Fitting an antibody to a PadR surface

A protein surface that mixes aromatic rings with charged side chains poses an awkward chemical problem. A binder can gain by covering the rings, but any charge or polar group it buries needs a partner to replace the water it loses. Here that surface belongs to an archaeal PadR N-terminal domain-containing transcription regulator, and the binder is an antibody Fv.

The target sequence: MVKNHLDLIILRLLKSKPRWGYEVNLEIRDRFKVYLSAGTLYPLLHSMEEKGYLQAVWEAEGGRGRKVYRITPRGEEFLTAGARAAEEFLRRIQYEAEIGPFQQKHV

The starting antibody: VH: QVQLVQSGAEVKKPGASVKVSCKASGYTFTNYDMHWVRQAPGQGLEWMGRIVPFNGDAKYAPRLQDRVTMTRDTSTSTVYMELSSLRSEDTAVYYCAREDYWSVAYWGQGTTVTVSS VL: DVVMTQSPLSLPVTLGQPASISCKSSQSLEASDGDYFLNWFQQRPGQSPRRLIYWADDRDSGVPDRFSGSGSGTDFTLKISRVEAEDVGVYYCMQSLQDPHTFGQGTRLEIK

Predicted structure:
Amino acid sequence: MVKNHLDLIILRLLKSKPRWGYEVNLEIRDRFKVYLSAGTLYPLLHSMEEKGYLQAVWEAEGGRGRKVYRITPRGEEFLTAGARAAEEFLRRIQYEAEIGPFQQKHV
Amino acid sequence: QVQLVQSGAEVKKPGASVKVSCKASGYTFTNYDMHWVRQAPGQGLEWMGRIVPFNGDAKYAPRLQDRVTMTRDTSTSTVYMELSSLRSEDTAVYYCAREDYWSVAYWGQGTTVTVSS
Amino acid sequence: DVVMTQSPLSLPVTLGQPASISCKSSQSLEASDGDYFLNWFQQRPGQSPRRLIYWADDRDSGVPDRFSGSGSGTDFTLKISRVEAEDVGVYYCMQSLQDPHTFGQGTRLEIK
């Protein structure tokens, strides 16, 4: 499940603050206990940048330059839409559970 | 103060198996992959595979995939590497090494495995 | 498998002089964001390997600043600006972009 929604997870992490690719990996590992190799994560980050959801900028951090990713306005729109879709899905599951047989009677 | 302490030297006959242990301390064991790398006498380094200690998932180098198994015991913070059907060319020093920055940074002291007839 | 080729395989140097080790990969080591997954290790006689450089040019904690990494694509270099007696050993490059991770053959650094 977590792997099927990695793009939304990455956008949520980057909305809280900009992060370099290894930091994204560490947060996913820490929060979701999912281990990503560089060969898995970086193609996904590249794809998201091509779609305009992320922007990569070289920044000095601790005296060394690093490529840092941040969410874009288009990425925030995608994240908002994905979050609403997930809430709607959960709401429908709960609604179906609460009104099951009675709903069938009204059809 | 990451430390990786490996089990002692082993002498084996061809066809046997060996199981090397690597006990980790000084960090949260389940948060970092553990790799195994070996070095035949007078030769270079060969990556054997890695294990995810949290769930036990492992990935092996294709040349060794049929003979190597990696496991862990989270209660003792220990990773194991077992190599079966030993041959003389498996004589080597076997290292565990903890992942950091998608690389390997903290190395055990090495375990010498000698395979002789 | 990505083949890593080091040169020279034997590198005698005079104390205080610079040294340079080349590592070439059979495929690009570039991640899509411009990082290179090329690592350098030092193995002193009788010791376990020690990481010097990760991601082509990032020096590990505690590694002297006389060590530096550079390169891009398939061509990478480890430089030692002034060789010291403690630098004797074998140096390995390793790629960590693709599985299996693969090492170069090693470069033996010796003091003349």

Every structure described, and every gain, loss or tie, is a computational estimate rather than a measurement. Numbering runs sequentially along each chain, with no antibody scheme applied, and binder residues are marked heavy or light. A script picks the substitutions, and each variant is compared with the parent sequence, the best design so far.

The predicted outcome of light Q98->H, in CDR-L3, is improved binding. The starting antibody cannot be placed reliably on the target, whereas this variant can. The histidine makes no consistent target contact, so contacts do not explain the gain. The substitution is kept.

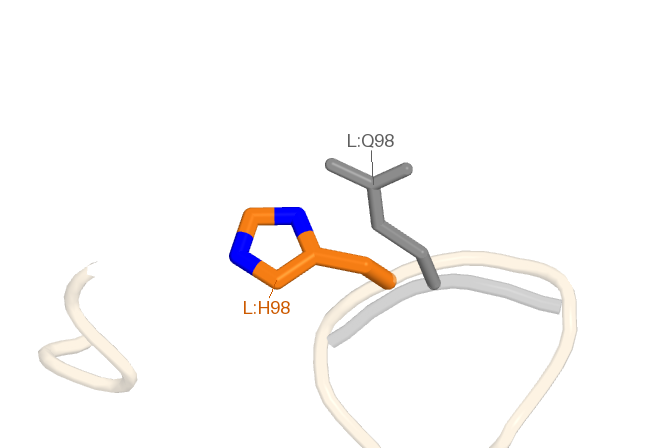
Light Q98->H, with the old side chain gray and the new one orange; target residues, blue in these close-ups, are too distant to appear. Each close-up shows one of several predicted models, with close polar atoms joined by dashes; the text goes by what most predictions agree on, which may be fewer bonds.

Next come heavy R50->S in CDR-H2 and light D33->T in CDR-L1: predicted binding worsens sharply. In the parent sequence, the arginine only grazes target S37, while the aspartate hydrogen-bonds to target Y42 and lies against target K67. The variant has no dependable binding mode. Losing the aspartate's contacts may be responsible, but the two changes cannot be separated.

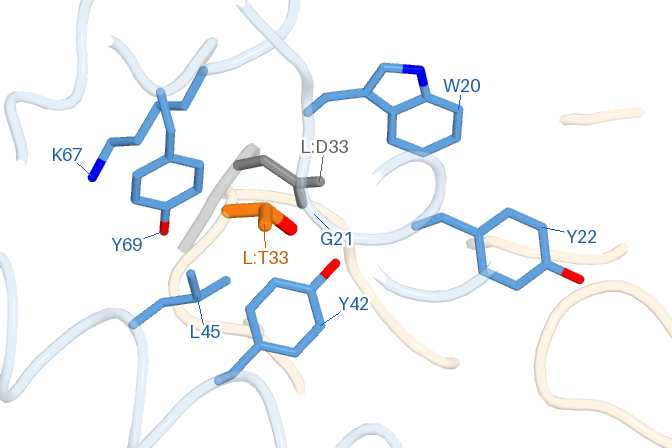
Light D33->T, laid onto the parent's pose, with target W20, G21, Y22, Y42, L45, K67 and Y69.

Introduced together, heavy V52->A, light G34->D and light D35->L are about neutral for predicted binding. The alanine gives up valine's contact with target Y35. In CDR-L1, the new aspartate reaches target W58 and R64, and the leucine trades a salt bridge to target R66 for packing against target W20 and Y42. Light S32 also loses a hydrogen bond to target Y69. Gains and losses seem to cancel, and the parent sequence stays.

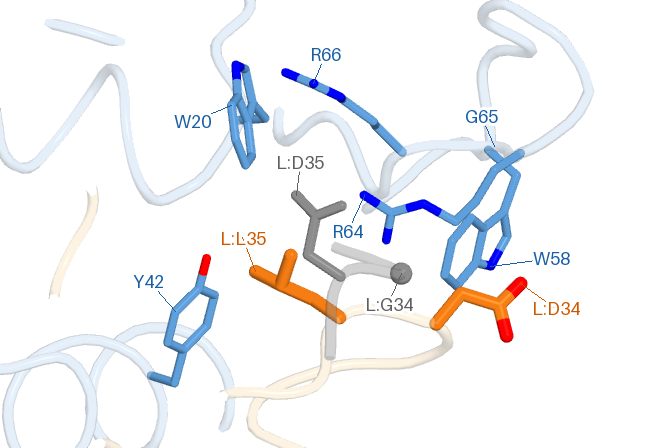
Light D35->L and G34->D with target W20, Y42, W58, R64, G65 and R66.

I'd call heavy D100->I with light A31->F and light D35->E roughly neutral for modelled binding. The isoleucine, in CDR-H3, rests against target Y22, and the phenylalanine meets target Y42 as alanine did. The glutamate lies on target W58 and K67 instead of pairing with target R66. Heavy W102 shifts its hydrogen bond from the target L36 backbone to target Y42. The rearrangement is not kept.

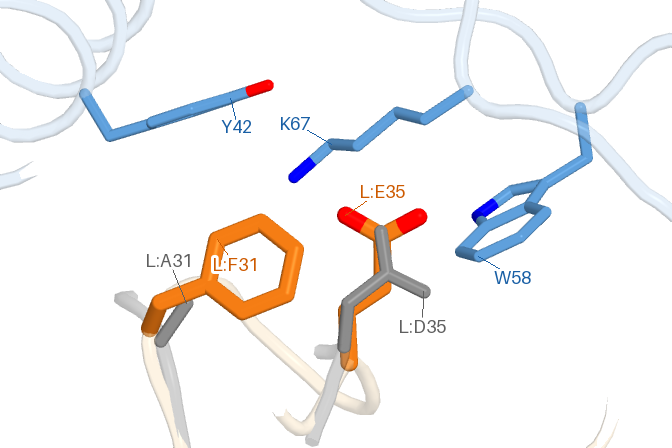
Light D35->E and A31->F with target Y42, W58 and K67, the old binder laid onto the new pose.

The variant with heavy W102->P and light D35->E shows far poorer predicted binding, with no reliable placement. In the parent sequence, this CDR-H3 tryptophan nestles among target Y22, N25, S37, A38, L41 and Y42 and hydrogen-bonds to the target L36 backbone. Proline has neither its broad ring nor its NH donor. Since light D35->E was tolerated in the previous combination, the proline is the likelier cause.

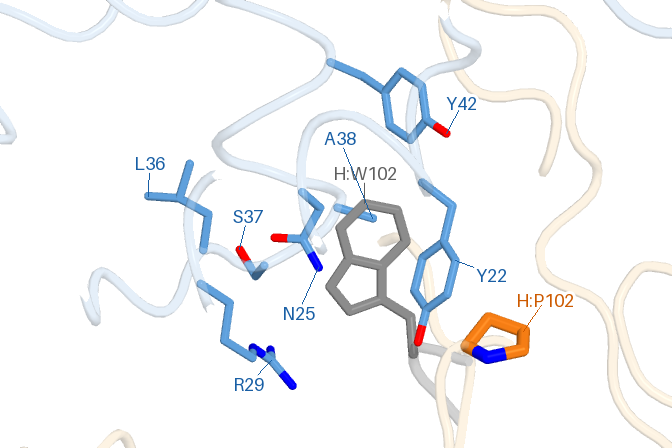
Heavy W102->P, laid onto the parent's pose, with target Y22, N25, R29, L36, S37, A38 and Y42.

Given light S96->R, computed binding drops steeply. The CDR-L3 serine just brushes target A38, and with arginine no convincing complex forms. A long, charged side chain may not fit here, or may disturb the loop.

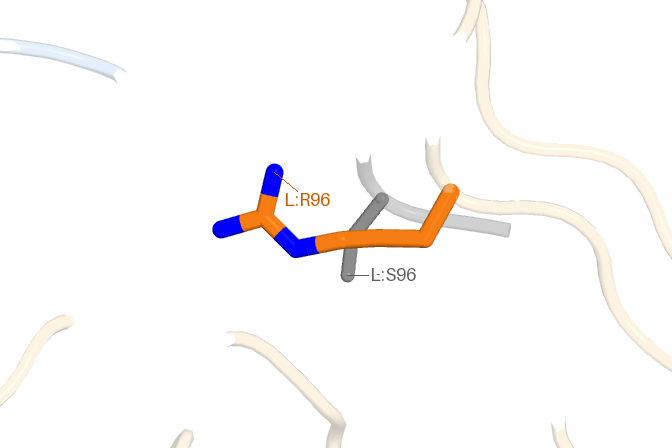
Light S96->R, with no target residue near enough to draw.

For light F37->L, the predicted outcome is better engagement of the target. The CDR-L1 phenylalanine presses on target A38 and Y42, while leucine only skims A38, and light S32 now settles against Y42. The smaller side chain may let the loop seat more comfortably. It joins the parent sequence.

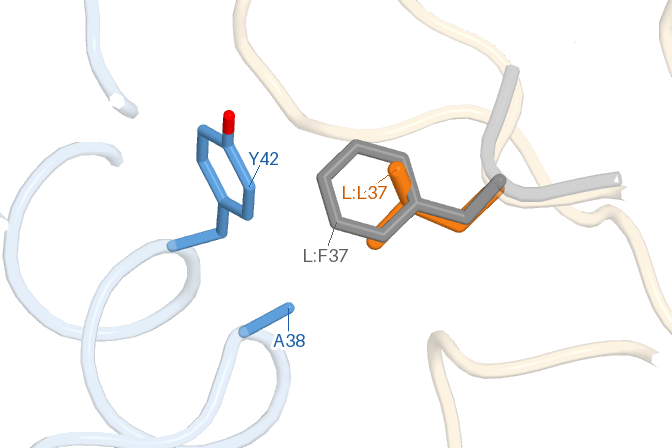
Light F37->L with target A38 and Y42.

Now consider heavy F54->G, heavy S103->P and light A31->G: predicted binding is much worse, and the antibody has no trustworthy placement. The glycines remove a CDR-H2 ring that covers target K33 and Y35 and a CDR-L1 methyl group that meets target Y42. Heavy S103 has no lasting target contact, but proline could distort the backbone beside heavy W102. Any of the three could contribute.

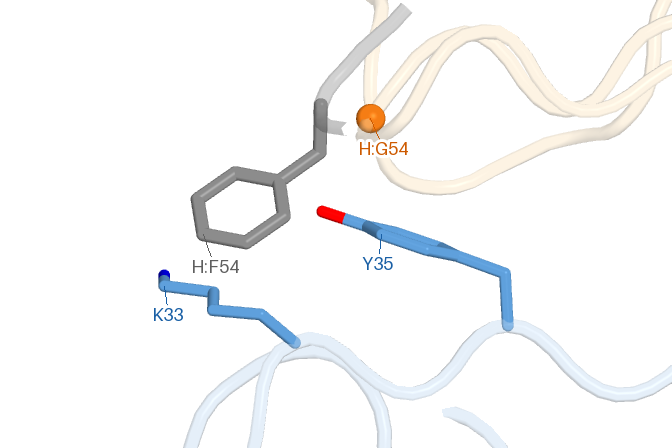
Heavy F54->G with target K33 and Y35.

Introduced into this binder, heavy D100->R and light L97->F leave expected binding about the same. Arginine, like aspartate, hardly reaches target Y22. The CDR-L3 phenylalanine extends leucine's contact with target A38 to G39 and Y42, and heavy D33 and E99 form salt bridges with target R29. The added contacts bring no clear benefit, so the parent sequence stands.

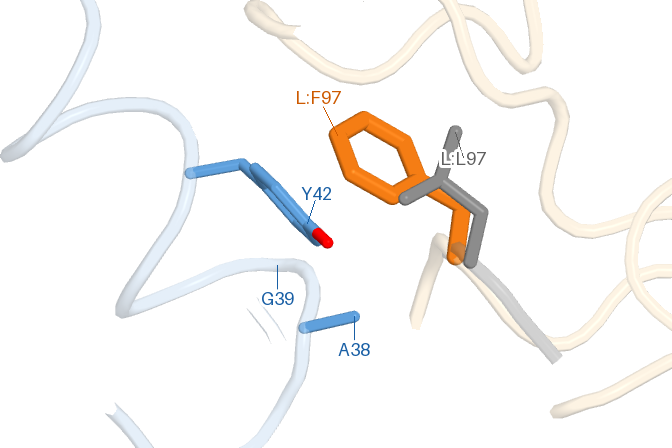
Light L97->F with target A38, G39 and Y42.

I'd call heavy D100->Y with light G34->D and light D58->Q a loser for predicted binding. The tyrosine leans on target Y22, and light D34 again reaches target W58 and R64. In CDR-L2, however, neutral glutamine forfeits the salt bridge from light D58 to target R64. That lost charge pair is a plausible cause, though it is not tested alone.

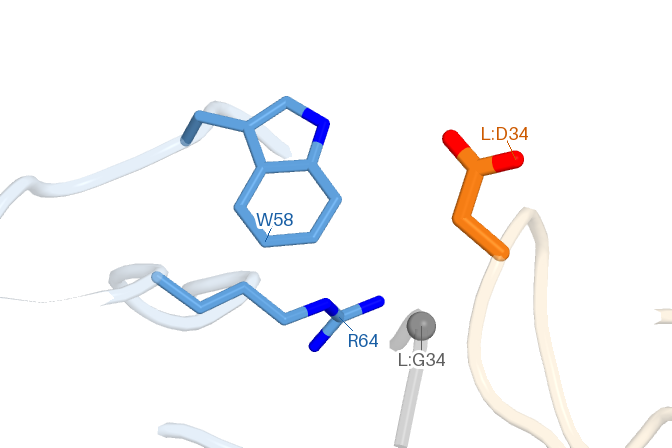
Light G34->D with target W58 and R64.

The variant with heavy D33->L, heavy Y101->H and light G34->E shows better predicted binding. In CDR-H1, leucine gives target Y35 a nonpolar partner where aspartate scarcely reached it. In CDR-H3, histidine preserves the packing and backbone hydrogen bond with target Y22. The glutamate lies against target W58, which glycine did not contact, and heavy E99 gains a salt bridge to target R29. All three are carried forward, with the credit unassigned.

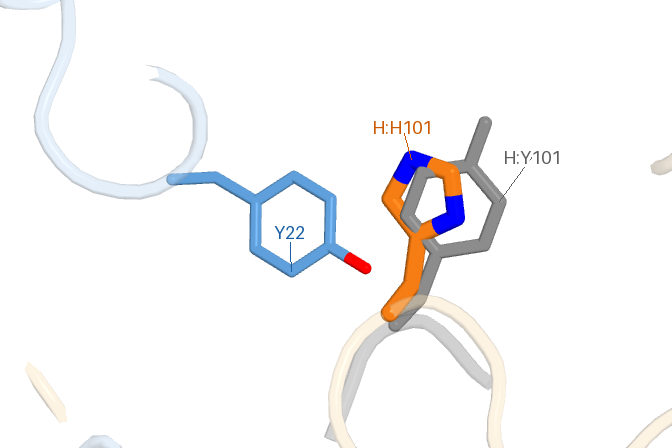
Heavy Y101->H with target Y22.

With light W55->L, modelled binding drops. This CDR-L2 tryptophan spans target W20 and Y22, whereas leucine reaches only W20. Heavy H101 picks up a contact with target W20, but that apparently cannot replace a flat ring wide enough to meet both aromatics. The tryptophan stays.

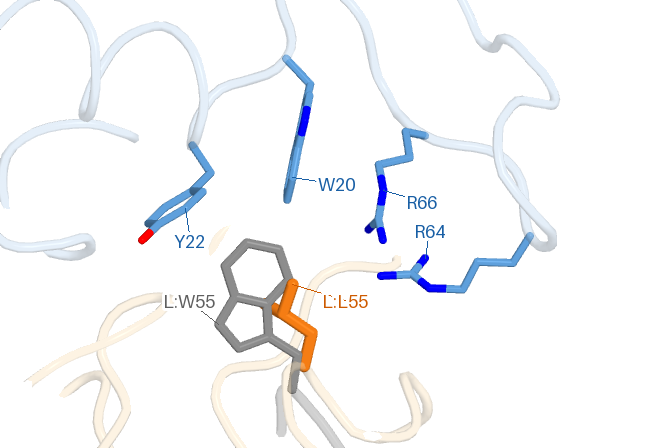
Light W55->L with target W20, Y22, R64 and R66.

The computed outcome of heavy V104->L with light P100->T is an improvement in binding. Neither CDR3 position holds a target contact before or after, so the effect is probably indirect, perhaps through loop shape. Heavy F54 now meets target V34, heavy H101 meets target W20 and light W55 meets target Y42, while heavy T30 loses a backbone hydrogen bond to target Y35. Both substitutions enter the parent sequence.

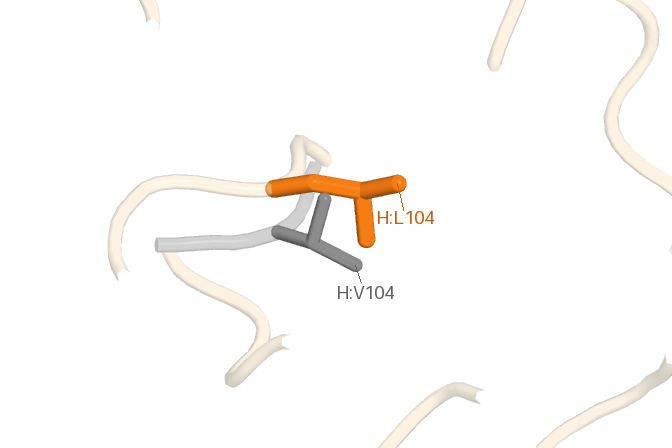
Heavy V104->L, with no target residue near enough to draw.

Take heavy L33->D, heavy H101->Y and light D33->K: predicted binding worsens. The heavy substitutions restore the starting residues, with aspartate exchanging packing on target Y35 for a salt bridge to target R29, and tyrosine keeping histidine's contacts. The lysine puts a positive charge near target K67. Packing against target V34, A38 and G39 also thins. Lost nonpolar contact or charge repulsion could explain the decline.

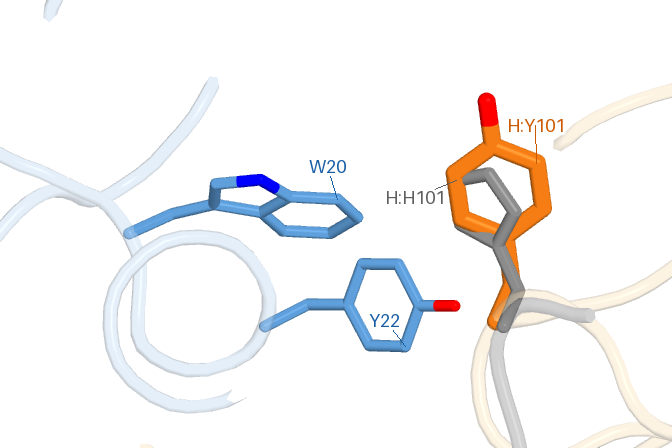
Heavy H101->Y with target W20 and Y22.

Introduced as a set, heavy W102->L, light E34->W and light D57->W are a setback for predicted binding. Of the heavy tryptophan's wide network, leucine retains only target Y22. Light W34 keeps glutamate's contacts with target W58 and R64, while light W57, in CDR-L2, replaces a salt bridge to R64 with packing. The changes at heavy 102 and light 57 therefore look the more costly.

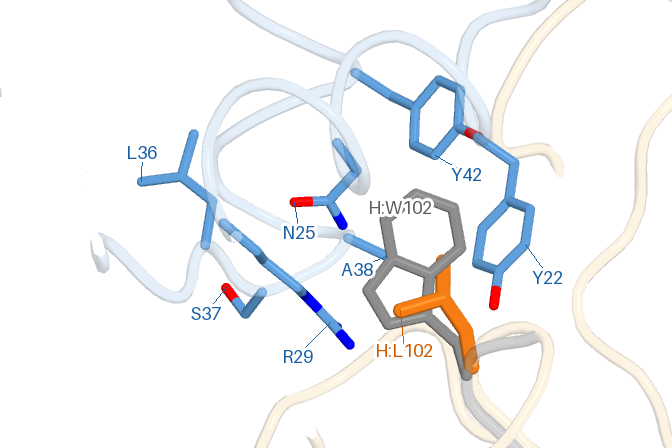
Heavy W102->L with target Y22, N25, R29, L36, S37, A38 and Y42.

I'd call heavy H101->F with light E34->G a loser for predicted binding, by a wide margin. Phenylalanine holds on to target Y22 but not W20, and glycine gives up target W58 and the backbone hydrogen bond with target R64. The salt bridge from heavy E99 to target R29 also disappears. Either substitution, or both, may be responsible.

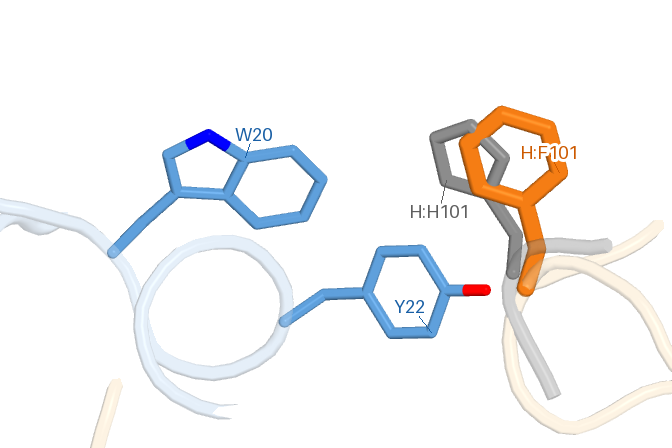
Heavy H101->F with target W20 and Y22.

The best design carries heavy D33->L, Y101->H and V104->L, with light G34->E, F37->L, Q98->H and P100->T. It is predicted to bind far better than the start, although confidence in its modelled interface is only moderate.

Its sequence: VH: QVQLVQSGAEVKKPGASVKVSCKASGYTFTNYLMHWVRQAPGQGLEWMGRIVPFNGDAKYAPRLQDRVTMTRDTSTSTVYMELSSLRSEDTAVYYCAREDHWSLAYWGQGTTVTVSS VL: DVVMTQSPLSLPVTLGQPASISCKSSQSLEASDEDYLLNWFQQRPGQSPRRLIYWADDRDSGVPDRFSGSGSGTDFTLKISRVEAEDVGVYYCMQSLHDTHTFGQGTRLEIK

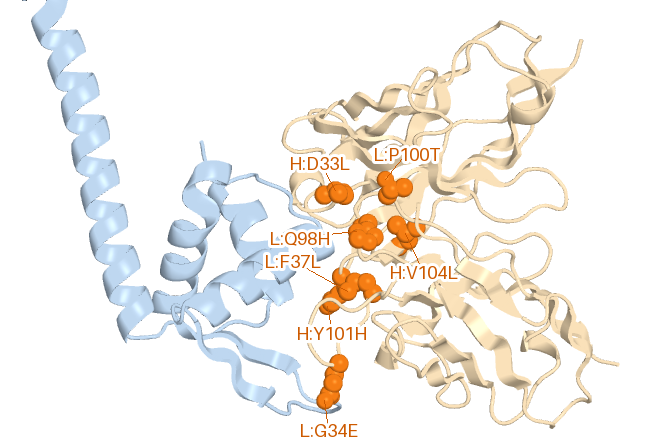
The whole final complex, with the target pale blue, the binder pale orange and side chains that differ from the start as orange spheres.

The predictions favor an interface built around large rings. Tryptophan at heavy 102 sits between target Y22 and the stretch from Y35 to Y42, with a hydrogen bond to the target backbone. Tryptophan at light 55 covers target W20, Y22 and Y42, while heavy F54 and L33 give target Y35 nonpolar company. Acidic residues at light 35, 57 and 58 pair with target R64, though light 35 appears replaceable, and heavy E99 pairs with target R29. Histidine at heavy 101, against target W20 and Y22, and glutamate at light 34, against target W58, are favored in combination.

The predictions also prefer leucine over phenylalanine at light 37, and they reward some CDR3 changes that make no steady contact with the target. They argue against shrinking light W55 or placing arginine at light 96. Less directly, from combined substitutions, they argue against removing the rings at heavy 54 and 102 or the negative charges at light 33, 57 and 58.